# Mutations in a minibinder against the MnmE G domain

Target, the TrmE-type G domain of the tRNA modification GTPase MnmE from Mycoplasmopsis synoviae: GIKLAIVGKPNVGKSSLLNTMLKEDKAIVTNVAGTTRDIVEGIYYLDNFIFKIIDTAGIRKTRQEIEKIGIERSYKAILDADIVLHLFDNLNSEDEFDLDIKKIVQENNKNYIKVVNKSDLKSDIKWSDDFIKISAKNNDIKNLEDHLLKIYS

Starting minibinder, 63 residues: PPMSFGRAFFAMYLLLRRSSVRDIERNAERYAARMGISEEEFRSLLRRQVRYREKGLLDAFFA

The binder's first helix sets Phe5 and Phe9 against target Asp100 and Ile104, its third helix meets target Glu96, Phe97 and Asp100, and its C-terminal loop reaches target Lys9, Pro10 and Tyr75. All structures and binding outcomes here are computed, not measured. Each variant is compared with its parent, the best design so far.

## Arginine 51 to histidine

Think of histidine 51 as a neutral mutation for predicted binding. Binder Arg51, on helix 3, forms a salt bridge with target Glu96. The histidine cannot be placed reliably, but the outcome suggests the bridge is dispensable. The parent stays.

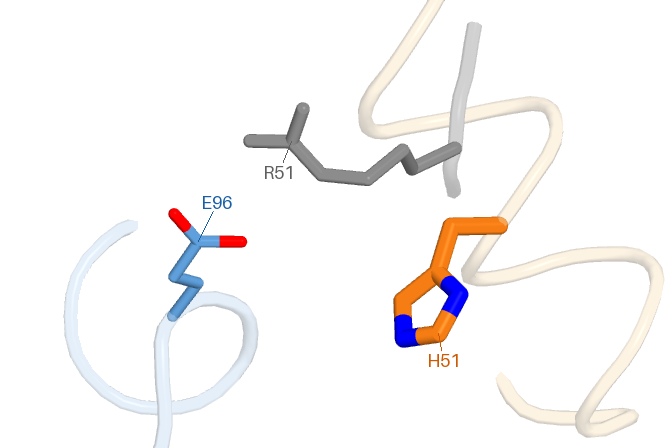
Arginine 51 (gray, old) to histidine (orange, new), with target Glu96 in blue. In every panel, a dashed line is a polar contact in that particular model; the text goes by what most predictions agree on, which may be fewer bonds.

## Aspartate 59 to lysine

With lysine 59, predicted binding stays put. In the binder's loop, Asp59 only grazes target Glu72, whereas lysine forms a salt bridge with target Glu67. The new charge pair brings no evident benefit and is not kept.

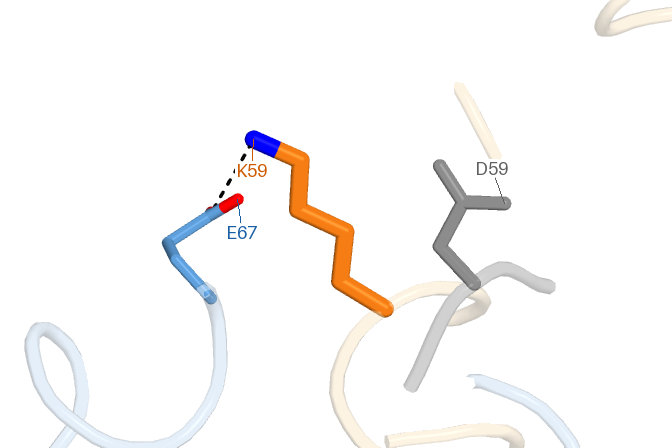
Aspartate 59 to lysine, with target Glu67.

## Leucine 57 to tyrosine

For the tyrosine 57 variant, the interface is predicted to bind better. Both loop residues lie against target Lys9, Pro10 and Phe97, so the gain may come from a flat ring fitting the proline and phenylalanine more closely. This becomes the parent.

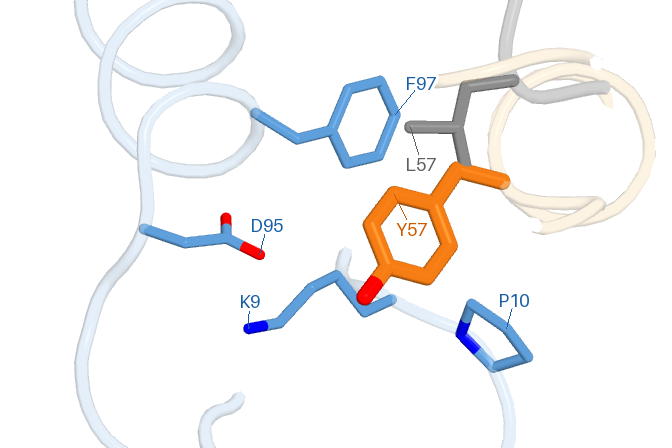
Leucine 57 to tyrosine, with target Lys9, Pro10, Asp95 and Phe97.

## Phenylalanine 5 to valine, arginine 48 to histidine, aspartate 59 to glutamate, phenylalanine 62 to serine

In the modelled complex, this variant binds far less favorably than the parent and is dropped. In the parent, Phe5 covers target Asp100, Lys103 and Ile104, Arg48 pairs with target Asp100, Asp59 sits near like-charged target Glu67, and Phe62 meets target Ile71 and Ser74. None of the replacements has a reliable position. Losing aromatic surface and a salt bridge is a plausible cause, though the effects cannot be separated.

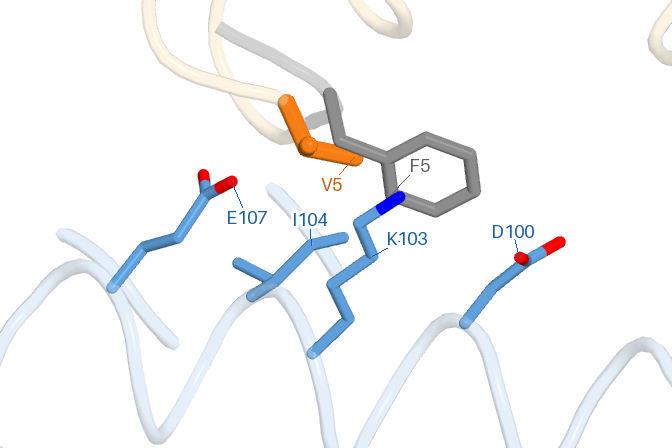
Phenylalanine 5 to valine, with target Asp100, Lys103, Ile104 and Glu107.

## Alanine 63 to asparagine

The asparagine 63 variant's engagement is expected to remain steady. The binder's terminal alanine touches target Ile66 and makes a backbone hydrogen bond with target Ser74. Asparagine only brushes target Lys68 and Gly70, and the binder shifts, trading contacts elsewhere. Alanine stays.

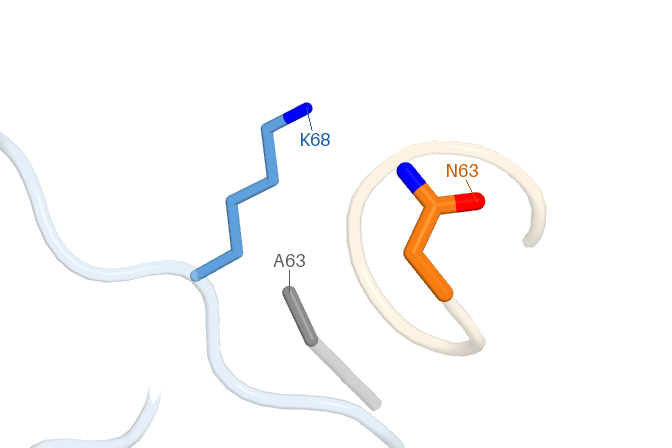
Alanine 63 to asparagine near target Lys68, with the old binder overlaid on the new pose.

## Arginine 17 to asparagine

Think of asparagine 17 as making no real difference to predicted binding. Binder Arg17, on helix 1, skims target Ile71, and asparagine finds no lasting partner. Although the pose moves, there seems little to lose here. The parent is unchanged.

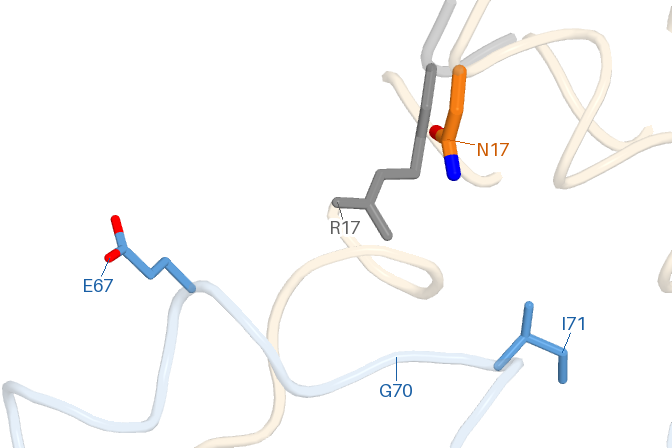
Arginine 17 to asparagine, with target Glu67, Gly70 and Ile71.

## Serine 4 to proline, phenylalanine 10 to valine, alanine 60 to serine, phenylalanine 61 to leucine

With these mutations, predicted binding goes up, and all four carry forward. Binder Leu61 keeps target Phe97 and Ile101, gives up Ile78 and Ile104, and adds packing against target Ile71 and Ser74, plus backbone hydrogen bonds with Gly8 and Ser74. Binder Val10 meets target Glu72 and Tyr75, where phenylalanine met Ile71 and Glu72. Binder Ser60 loses alanine's contact with target Pro10, and position 4 remains peripheral. The smaller leucine may let the loop settle closer, but no single mutation can take the credit.

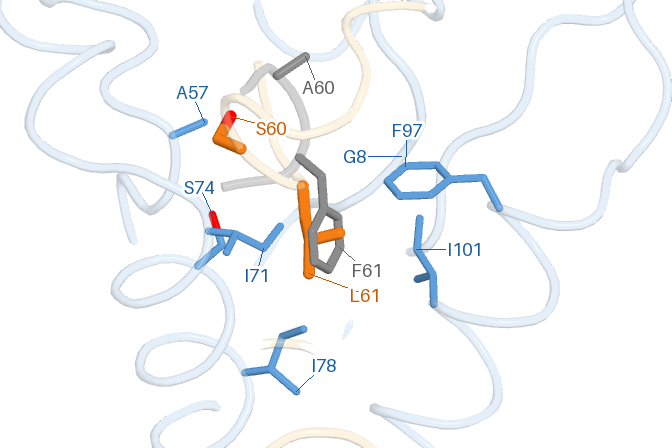
Phenylalanine 61 to leucine and alanine 60 to serine, with target residues including Gly8, Ile71, Ser74 and Phe97.

## Glutamate 29 to arginine

For the arginine 29 variant, the modelled interface binds no differently. Neither side chain on binder helix 2 holds a target contact, which probably explains why reversing the charge matters so little. Glutamate stays.

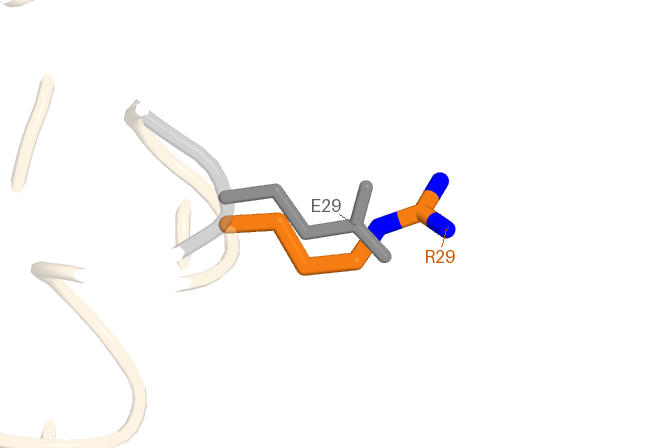
Glutamate 29 to arginine, with no target residue near enough to show.

## Arginine 7 to leucine, tyrosine 52 to methionine, aspartate 59 to tyrosine, leucine 61 to tryptophan

In the computed complex, this variant binds far less favorably, and the parent stands. Binder Met52 still touches target Glu96 and Phe97 but lacks tyrosine's hydrogen bonds to their backbone and to target Asp100. Binder Leu7 retains target Tyr75, Tyr59 gains target Arg63 and Glu67, and Trp61 extends to target Tyr75, Ile78 and Ile104. The lost hydrogen bonds may outweigh the added packing, though tryptophan's bulk could also contribute.

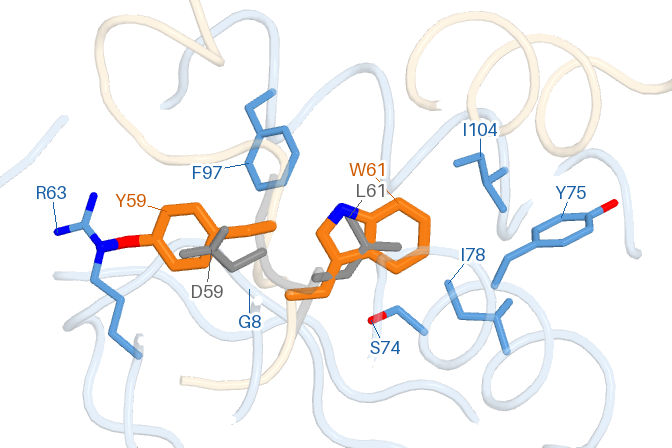
Leucine 61 to tryptophan and aspartate 59 to tyrosine, with target residues including Arg63, Tyr75, Ile78 and Phe97.

## Glycine 6 to alanine

The alanine 6 variant's engagement is predicted to fade. Binder Gly6 makes a backbone hydrogen bond with target Glu107. Alanine instead presses against target Tyr75 and Ile104, while binder Arg48 and Arg51 lose contacts with target Glu96. Even a methyl group may crowd helix 1 here, and glycine stays.

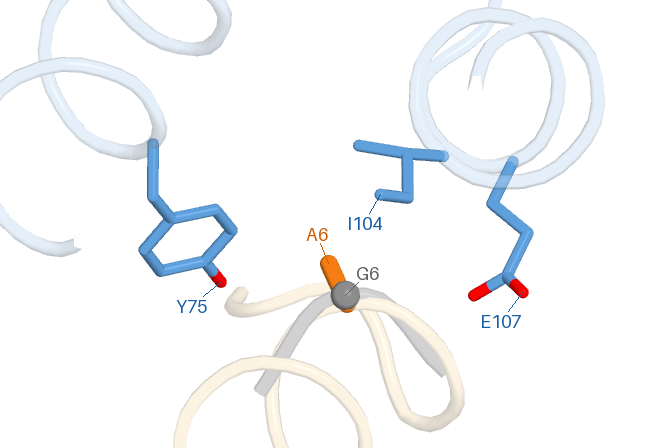
Glycine 6 to alanine, with target Tyr75, Ile104 and Glu107.

## Proline 4 to threonine, arginine 7 to methionine, tyrosine 57 to isoleucine, phenylalanine 62 to leucine

Think of this set as a downgrade to predicted binding. Binder Ile57 loses target Lys9, and binder Leu62 keeps target Val7 and Ser74 but trades Ile6, Ala77 and Ile78 for Asp55. Binder Met7 has less contact with target Tyr75, and position 4 stays marginal. Removing the loop's aromatic rings is a plausible, unproven cause. None is kept.

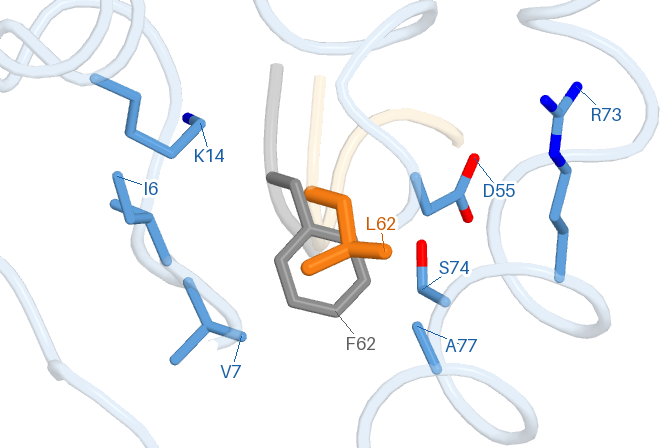
Phenylalanine 62 to leucine, with target residues including Ile6, Val7, Asp55 and Ser74.

## Alanine 63 to leucine

With leucine 63, predicted binding rises slightly. Alanine's backbone hydrogen bond with target Lys14 gives way to packing against target Lys14 and Ile59. A little extra nonpolar contact at the terminus may account for it. This becomes the parent.

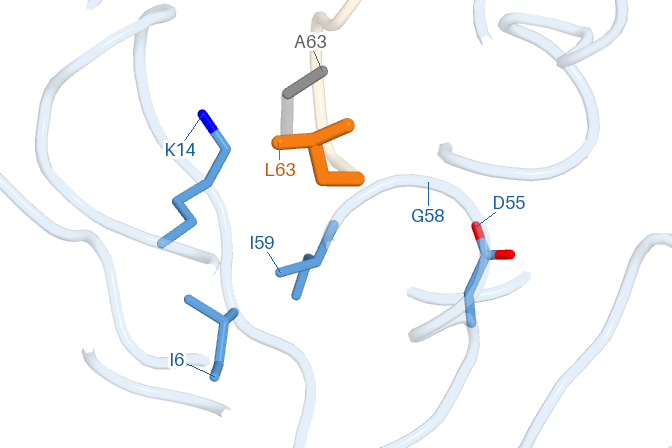
Alanine 63 to leucine near target Lys14 and Ile59, with the old binder overlaid on the new pose.

## Arginine 48 to asparagine, tyrosine 57 to glutamine, aspartate 59 to leucine, leucine 61 to serine

For this variant, the interface is predicted to bind far worse. Binder Asn48 loses the salt bridge to target Asp100, binder Gln57 retains only target Phe97, and binder Ser61 exchanges packing against target Ile71 and Phe97 for a backbone hydrogen bond with Lys14. The pose shifts and binder Leu59 takes over those nonpolar partners, apparently without making up the losses. The parent stays.

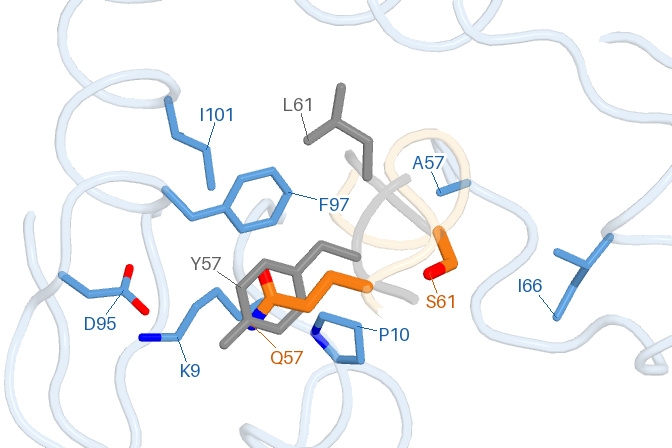
Leucine 61 to serine and tyrosine 57 to glutamine, with target residues including Lys9, Pro10 and Phe97.

## Arginine 17 to alanine

In the modelled complex, the alanine 17 variant binds about as favorably as the parent. Neither residue makes a persistent target contact, consistent with the earlier tolerance of asparagine. Arginine stays.

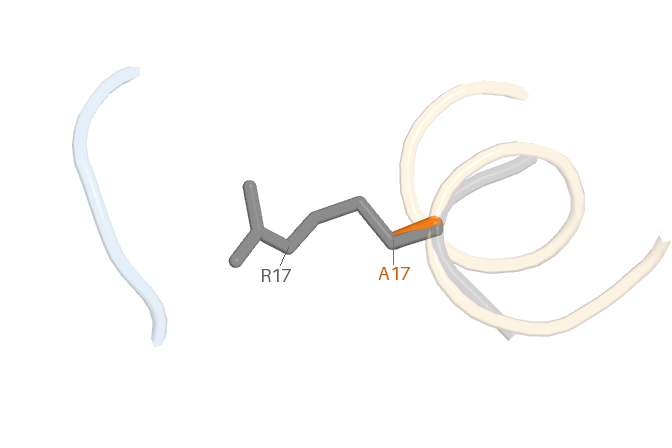
Arginine 17 to alanine, with no target residue near enough to show.

## Tyrosine 13 to alanine

The alanine 13 variant's engagement is expected to intensify. Both side chains on helix 1 touch target Ile71, but with alanine, binder Phe9 also reaches target Phe97. Removing bulk may let the helix seat more snugly. This becomes the parent.

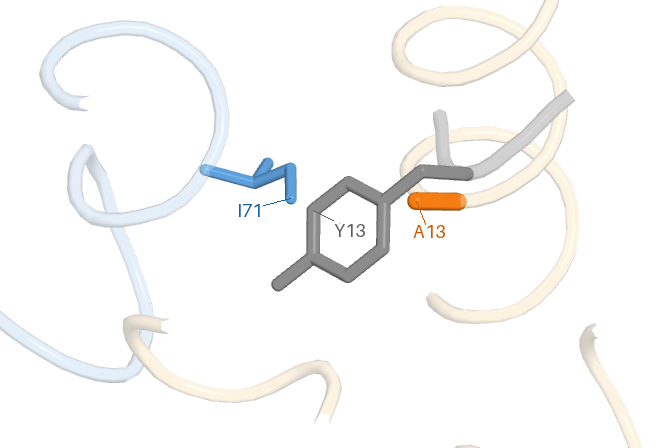
Tyrosine 13 to alanine, with target Ile71.

## Phenylalanine 5 to tyrosine, glycine 6 to alanine, tyrosine 57 to leucine, serine 60 to alanine

Think of this combination as a large downgrade to predicted binding. Binder Tyr5 adds a hydrogen bond to target Asp100, but Ala6 again meets target Tyr75 and Ile104, and Leu57 loses target Lys9. Position 60 stays marginal. As the pose moves, binder Tyr52 loses its bond to the backbone of target Phe97. The earlier single mutations make positions 6 and 57 the likeliest causes. None is kept.

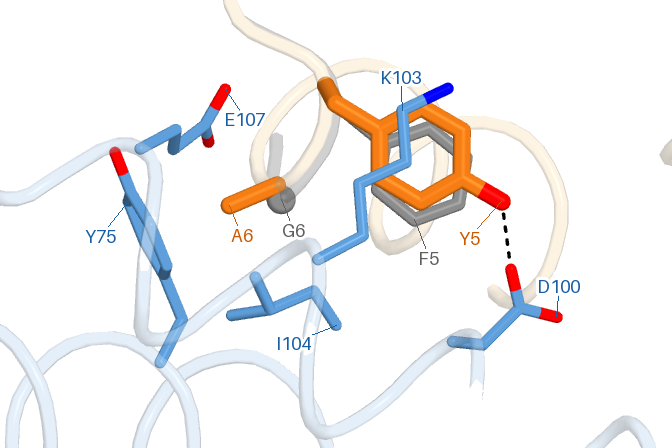
Phenylalanine 5 to tyrosine and glycine 6 to alanine, with target Tyr75, Asp100, Lys103, Ile104 and Glu107.

## Tyrosine 52 to lysine

With lysine 52, predicted binding falls steeply. Binder Tyr52 lies against target Glu96, Phe97 and Asp100, hydrogen bonding to Asp100 and to the backbone of the other two. Lysine keeps only the packing against Phe97. Positive charge, even beside these acids, seems a poor substitute for a rigid ring that positions a hydroxyl. Tyrosine stays.

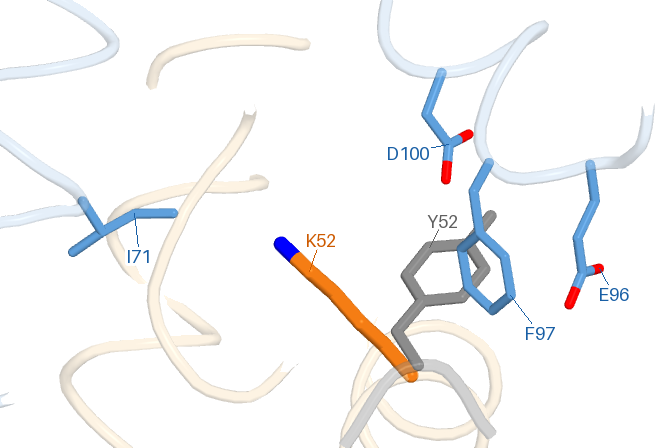
Tyrosine 52 to lysine, with target Ile71, Glu96, Phe97 and Asp100.

## The resulting design

The best design overall: PPMPFGRAFVAMALLLRRSSVRDIERNAERYAARMGISEEEFRSLLRRQVRYREKGYLDSLFL

It carries Pro4, Val10, Ala13, Tyr57, Ser60, Leu61 and Leu63, and is predicted to bind far better than the start, with a confidently modelled interface.

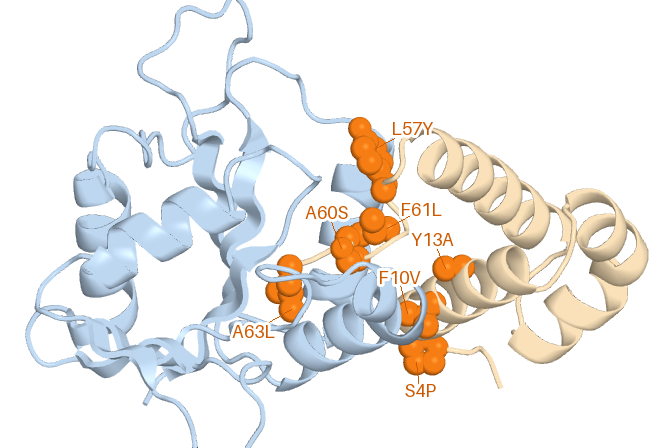
The final complex, with the target pale blue, the binder pale orange and the mutated side chains as orange spheres.

## What this target wants

The predictions favor tyrosine at binder position 52, hydrogen bonded into the target's Glu96, Phe97 and Asp100 patch, and another at 57 against target Lys9, Pro10 and Phe97. On helix 1 they favor small residues in two places: glycine at 6, near target Tyr75 and Ile104, and alanine at 13, against target Ile71. Single mutations support each of these choices.

Contacts and combined mutations suggest, less firmly, keeping binder Phe5 and Phe9 over target Ile104, Arg48 paired with target Asp100, and Leu61 and Phe62 on the nonpolar surface around target Ile71. Leucine at binder position 63 is slightly favored, though its contacts do not persist in the final model. Binder positions 17, 29, 51 and 59 tolerate the single mutations tried.

The predictions argue against enlarging position 6, replacing either key tyrosine, or making the loop's nonpolar anchors small and polar. An added salt bridge or a larger side chain does not by itself promise better predicted binding.